Substitutions in a minibinder against a Stigmatella DUF2845 domain-containing protein

Target, a DUF2845 domain-containing protein from Stigmatella (possibly one domain of it): MRSLVMALPVALCLLAPPSHAASLRCGTHIVSDGATRDEVLARCGEPASKDTRSVAQENKTRTGKNESTKEIVYKTFEDWTYNFGTNRLMQVVTFEDGKLVSVQSTRHGY

Starting binder: GITEEHLENLRNEAVEDLKKDPDLSDEELRAFVRMVAKEFVAMQYGLPLNGNFSEELRKFVEEQTEIWYKKLLPIYEEIRKEARQ

All structures and effects described here are computed, and none has been confirmed by experiment.

1. The starting binder, the initial reference, receives D to G at position 17, L to A at 24 and R to A at 58. D17 forms a salt bridge with target R25 and lies against G27, while binder L24 touches target T28 and R58 touches S19. The predicted binding call is a large loss. The binder shifts, and although E13 now pairs with R25, both it and N9 leave target N87. The shorter side chains probably give up too much anchoring.

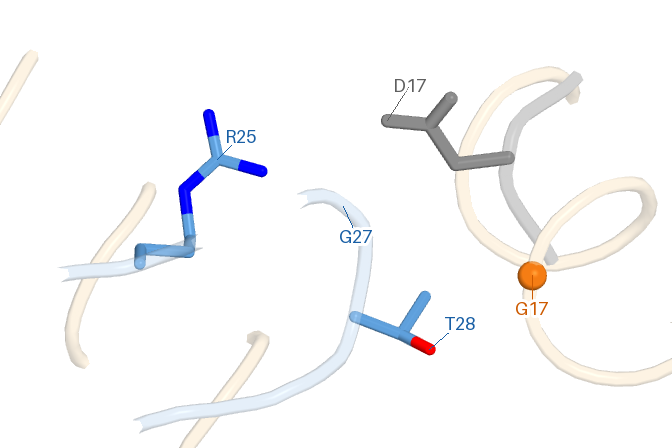
D to G at binder position 17 near target R25, G27 and T28, with the old side chain gray, the new one orange and target residues blue. These views use one predicted model apiece and draw its polar contacts as dashes; the text goes by what most predictions agree on, which may be fewer bonds.

2. This candidate has L to F at position 10, D to M at 17 and R to G at 58. L10 grazes target R25 and R88, D17 pairs with R25, and R58 touches S19. Predicted binding is far below the reference. M17 still meets G27 but has no charge to offer R25, and F10 and G58 make no lasting contact. N9 and E13 again lose N87, which may add to the cost.

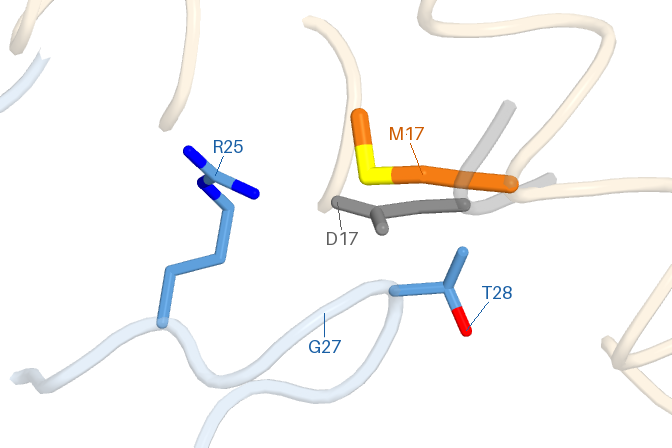
D to M at binder position 17, with target R25, G27 and T28.

3. Consider N to H at position 9, L to H at 18 and R to Y at 58, where the old residues meet target N87, T28 (faintly) and S19, respectively. Predicted affinity is sharply lowered. The binder cannot be placed reliably, so there are no contacts to explain the drop.

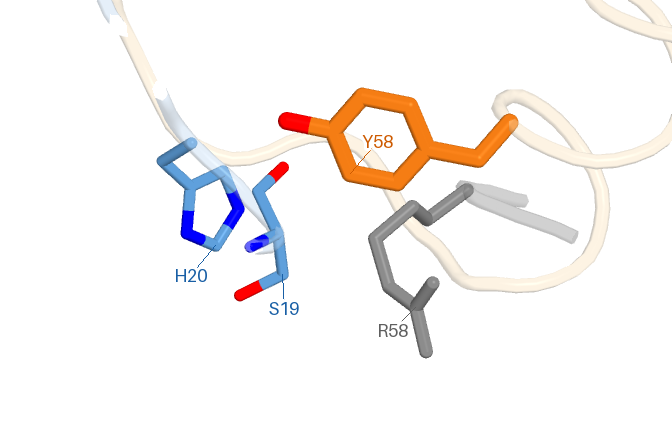
R to Y at binder position 58, overlaid on the reference pose, with target S19 and H20.

4. The substitutions are L to Q at position 24, F to Y at 32 and E to Q at 39. Binder L24 touches target T28, F32 covers R25, G27 and T28, and E39 forms salt bridges with R25 and R88. This mutant should bind much less avidly than the reference. Its placement is uncertain, but removing the charge between the target arginines is a plausible cause.

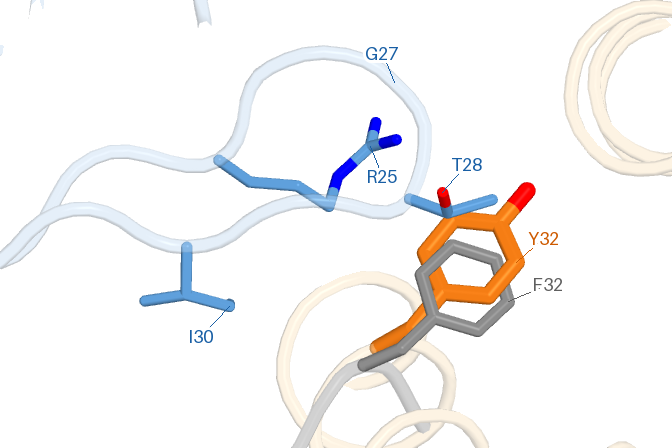
F to Y at binder position 32, with target R25, G27, T28 and I30.

5. This candidate carries A to E at position 31, K to R at 38 and G to H at 46. Only A31 reaches the target, brushing I30. The model suggests that the set enhances recognition, and it becomes the reference. E31 rests against I30, perhaps because its longer aliphatic stem spans a gap that alanine cannot. R38 and H46 make no lasting contact, and E39 keeps its salt bridges but loses its packing against R25. No substitution can be credited alone.

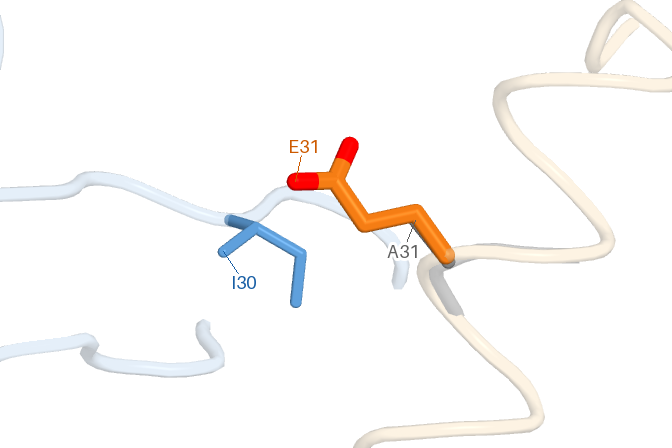
A to E at binder position 31, with target I30.

6. The changes are L to K at position 10, L to F at 24 and E to Q at 39. L10 skims target R25, N87 and R88, binder L24 touches T28, and E39 bridges the target arginines. The computed call is a large loss, with no dependable binding mode. Removing an acid and adding a lysine probably suits this positive patch poorly.

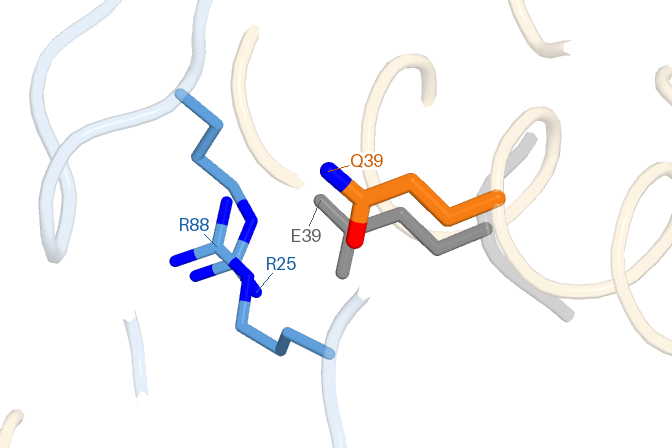
E to Q at binder position 39, overlaid on the reference pose, with target R25 and R88.

7. Here the binder takes E to R at position 13, V to Q at 36 and E to D at 39. E13 hydrogen-bonds to target N87, V36 lies against R25, and E39 pairs with R25 and R88. Predicted binding falls far below the reference, and the complex is poorly defined. Aspartate keeps the charge but may lack the reach, while R13 brings positive charge near the arginines.

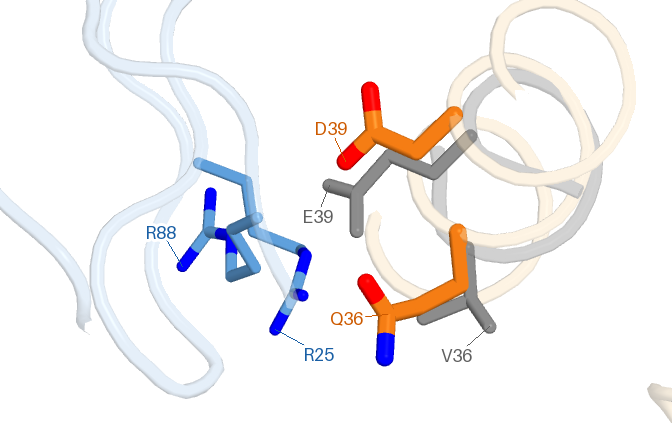
E to D at binder position 39 and V to Q at 36, overlaid on the reference pose, with target R25 and R88.

8. Consider E to D at position 13, D to L at 17 and L to R at 24. The old residues hydrogen-bond to target N87, pair with R25 and touch T28, respectively. Expected affinity is greatly lowered, and no reliable arrangement emerges. Shortening one acid, removing another and adding a base may together spoil the match to the target.

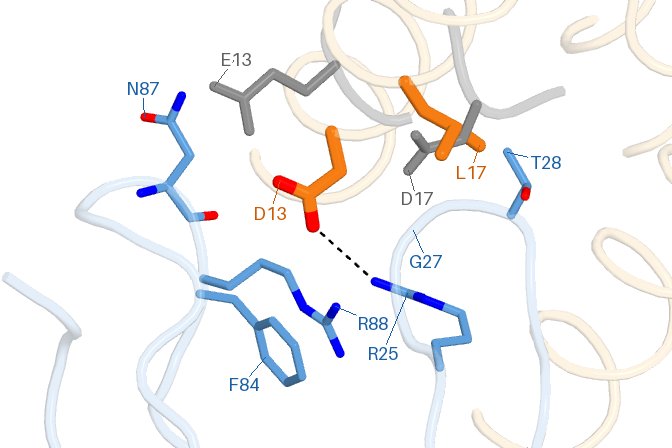
E to D at binder position 13 and D to L at 17, with target R25, G27, T28, F84, N87 and R88.

9. This candidate has D to E at position 17, L to F at 24 and N to Q at 50. D17 pairs with target R25, binder L24 touches T28, and N50 hydrogen-bonds to the V103 backbone. The mutant should bind far less avidly than the reference. With its position unresolved, contacts give no explanation. Each substitution keeps the chemical class but adds size, which hints at a tight fit.

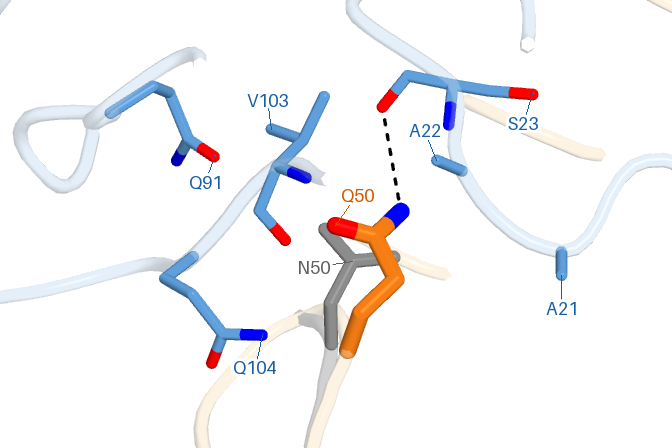
N to Q at binder position 50, with target A21, A22, S23, Q91, V103 and Q104.

10. The substitutions are N to Q at position 9, D to Q at 17 and N to F at 50, whose original residues meet target N87, R25 and G27, and V103, respectively. The model suggests that they strongly hinder recognition. Q9 retains N87 and Q17 retains G27, but the salt bridge disappears and binder F32 leaves G27. F50 moves to target A21, A22 and S23, packing that apparently cannot offset the lost polar bonds.

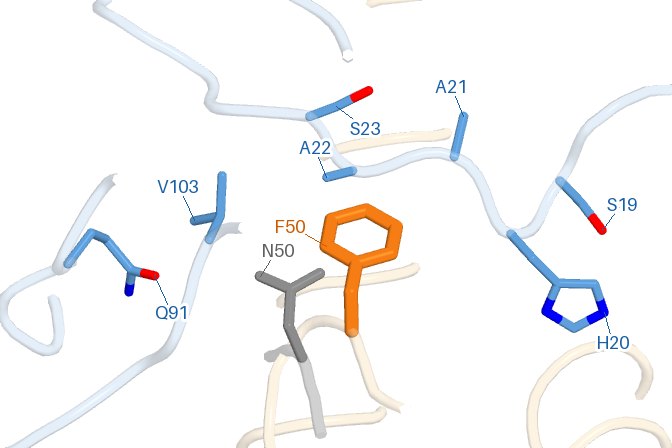
N to F at binder position 50, with target S19, H20, A21, A22, S23, Q91 and V103.

11. The binder takes S to T at position 25, M to F at 43 and Q to H at 44. Only M43, in the second helix, touches the target, at N87. The predicted call is a gain, making this the reference. F43 spreads across target N87, R88, L89 and H108, and binder H6 gains a hydrogen bond to the N87 backbone. Since T25 and H44 stay clear, the broad aromatic ring is the likeliest contributor, though it is not tested alone. D17 loses its salt bridge, so that bond appears dispensable here.

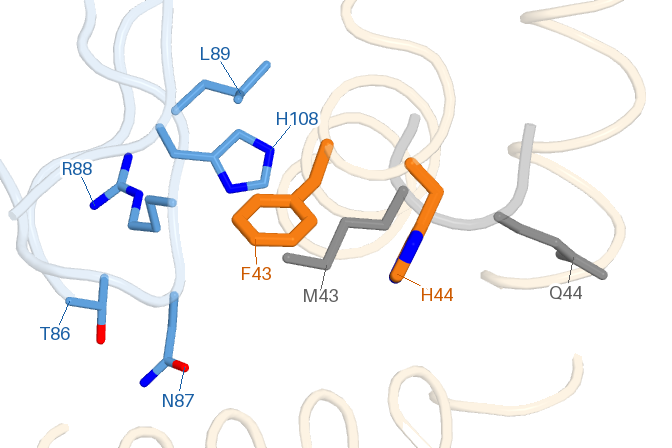
M to F at binder position 43 and Q to H at 44, with target T86, N87, R88, L89 and H108.

12. This candidate carries E to I at position 31, E to R at 39 and P to G at 48. E31 touches target I30, E39 pairs with R25 and R88, and P48 grazes Q104 and S105. Computed binding is far down against the reference, and the binder finds no settled placement. An arginine facing the target arginines is probably repelled.

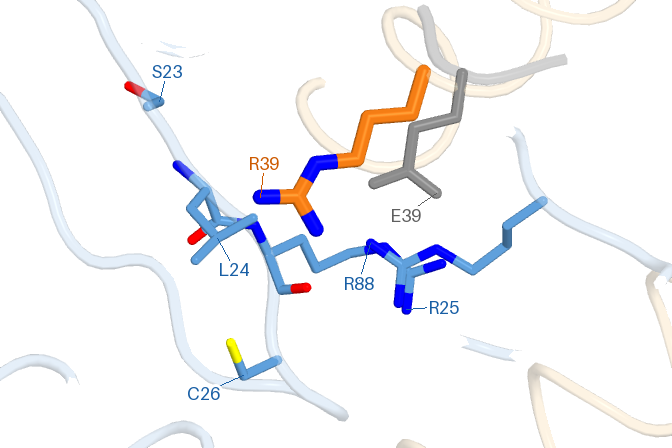
E to R at binder position 39, overlaid on the reference pose, with target S23, L24, R25, C26 and R88.

13. Consider F to A at position 32, F to W at 43 and R to F at 58. F32 touches target R25 and T28, F43 spans N87 to L89 and H108, and R58 meets H20. Predicted affinity is essentially neither raised nor lowered, so the reference stands. In a shifted pose, W43 keeps those neighbors and hydrogen-bonds to the T86 backbone, F58 retains H20, and A32 loses R25. Gains and losses may cancel.

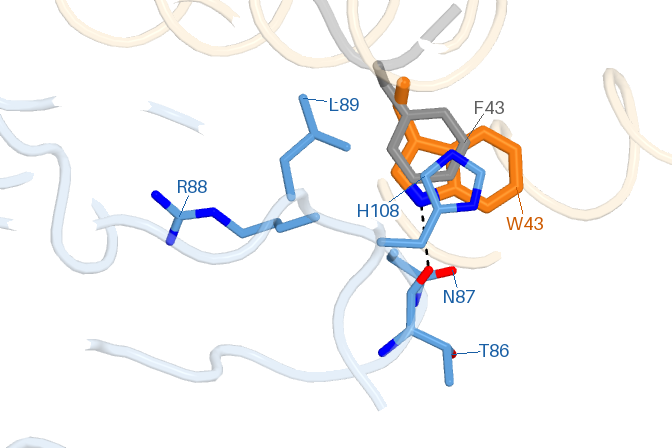
F to W at binder position 43, with target T86, N87, R88, L89 and H108.

14. The changes are E to R at position 31, M to K at 35 and L to K at 49. E31 touches target I30, M35 covers S23, R25 and I30, and L49 skims Q91 and S105. This mutant should bind much less avidly than the reference. Its geometry is unreliable, but positive charge near R25 and the loss of methionine's nonpolar surface are plausible causes.

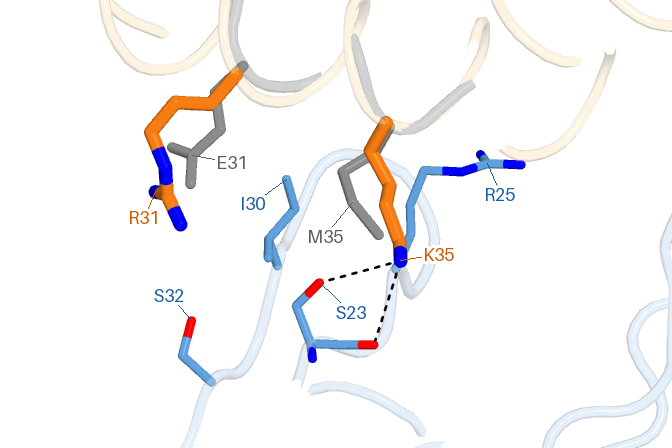
M to K at binder position 35 and E to R at 31, with target S23, R25, I30 and S32.

15. Here the binder takes D to T at position 17, F to E at 43 and H to Y at 46. D17 touches target G27, F43 covers N87 to L89 and H108, and H46 now hydrogen-bonds to H108. The model suggests that recognition is greatly hindered. The binder shifts, E43 keeps only L89 while bonding to S105, Y46 disengages, and H6 leaves N87. New polar contacts apparently cannot replace the ring's packing.

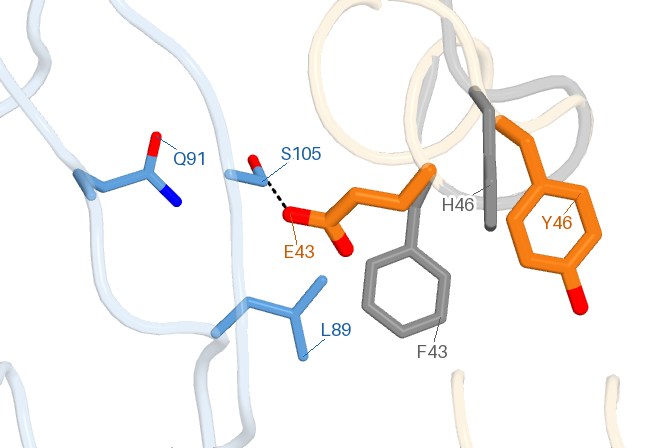
F to E at binder position 43 and H to Y at 46, with the old binder overlaid on the new pose near target L89, Q91 and S105.

16. This candidate has L to A at position 24, E to D at 39 and F to L at 43. The old residues meet target T28, the R25 and R88 pair, and the patch around L89, respectively. The predicted call is a large loss, without a trustworthy pose. Every side chain shrinks, probably leaving the binder short of its partners.

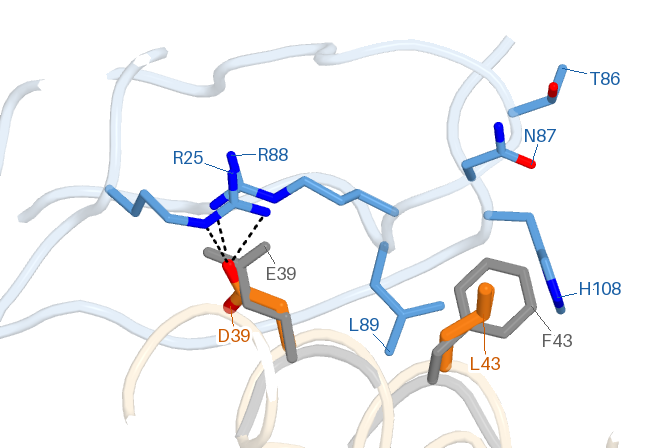
F to L at binder position 43 and E to D at 39, with target R25, T86, N87, R88, L89 and H108.

17. The substitutions are E to S at position 13, M to V at 35 and N to Y at 50. E13 hydrogen-bonds to target N87, M35 covers S23, R25 and I30, and N50 bonds to the V103 backbone. Predicted binding is down against the reference. S13 only brushes N87 and R88, V35 loses S23, and Y50 moves to V92. D17 regains its salt bridge, but the lost hydrogen bonds and packing likely outweigh it.

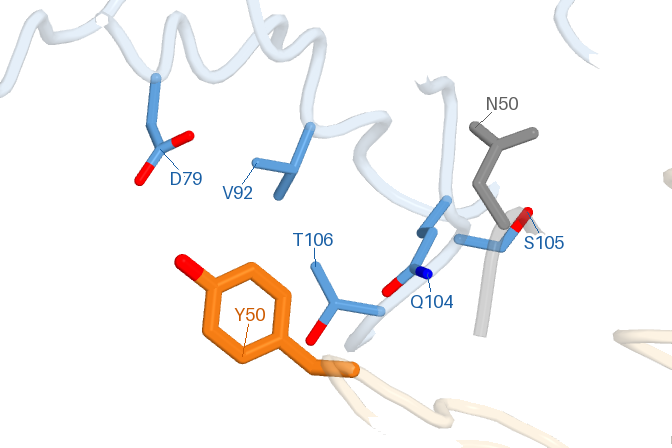
N to Y at binder position 50, with the old binder overlaid on the new pose near target D79, V92, Q104, S105 and T106.

18. Consider D to P at position 17, L to K at 47 and R to H at 58. D17 touches target G27, L47 grazes L89 and S105, and R58 meets H20. Expected affinity is much lowered. P17 stays against G27 and K47 skims L89, but the binder shifts, H58 disengages, and H6 and N9 lose their hydrogen bonds to N87. Proline may distort the first helix, which carries those residues.

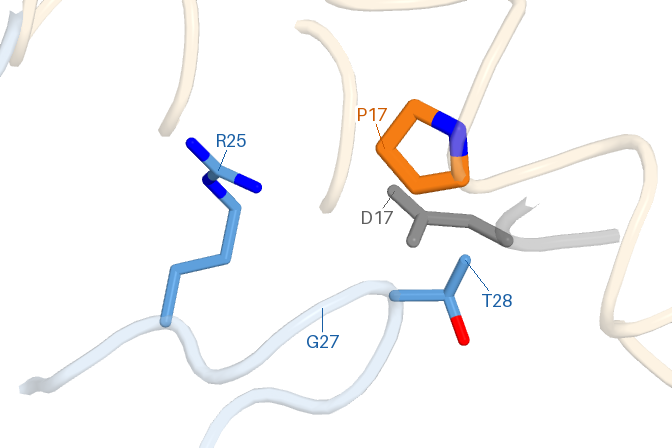
D to P at binder position 17, with the old binder overlaid on the new pose near target R25, G27 and T28.

19. This candidate carries G to S at position 1, V to I at 33 and L to H at 49. Only L49 reaches the target, lightly, at Q91 and S105. The mutant should bind more avidly than the reference, which it replaces. H49 hydrogen-bonds to the S105 backbone and rests against T106, and in the shifted pose D17 pairs with R25 again. S1 and I33 stay clear, so a polar ring suited to the target strand is the likeliest, though unisolated, explanation.

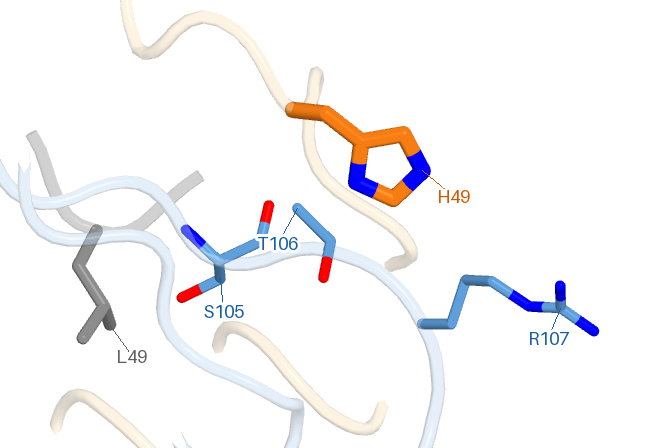
L to H at binder position 49, with the old binder overlaid on the new pose near target S105, T106 and R107.

The best design combines the substitutions of candidates 5, 11 and 19. It has a confidently modelled interface and is predicted to bind far better than the start.

Final binder: SITEEHLENLRNEAVEDLKKDPDLTDEELREFIRMVAREFVAFHYHLPHNGNFSEELRKFVEEQTEIWYKKLLPIYEEIRKEARQ

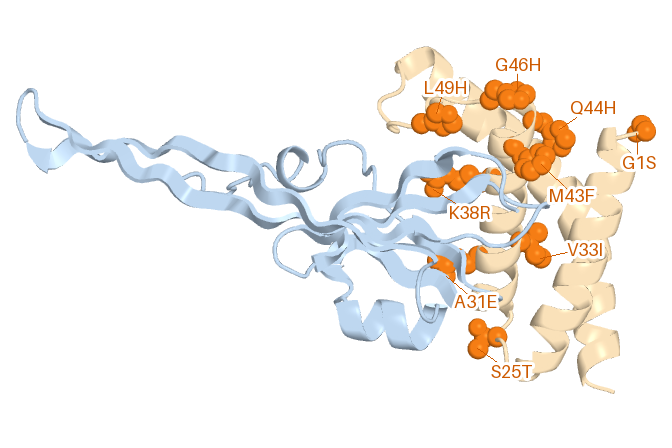
The final complex, with the target pale blue, the binder pale orange and side chains that differ from the start as orange spheres.

Because substitutions come in sets, preferences at single positions are inferences. The predictions favor glutamate at binder position 39, between target R25 and R88, with aspartate at 17 and nonpolar M35 and V36 also meeting R25. They favor hydrogen-bonding H6, N9 and E13 around target N87, and an aromatic ring at 43, phenylalanine or possibly tryptophan, over N87 to L89 and H108. Binder L18, D21, L24 and F32 surround target T28, although F32 appears replaceable in some settings, and E31 reaches I30. Polar H49 and N50 suit the backbone of the target strand at Q104 and S105.

The predictions disfavor sets that add positive charge near the target arginines, shorten or neutralize E39, remove the ring at 43, or replace binder E13, D17 or L24, even conservatively.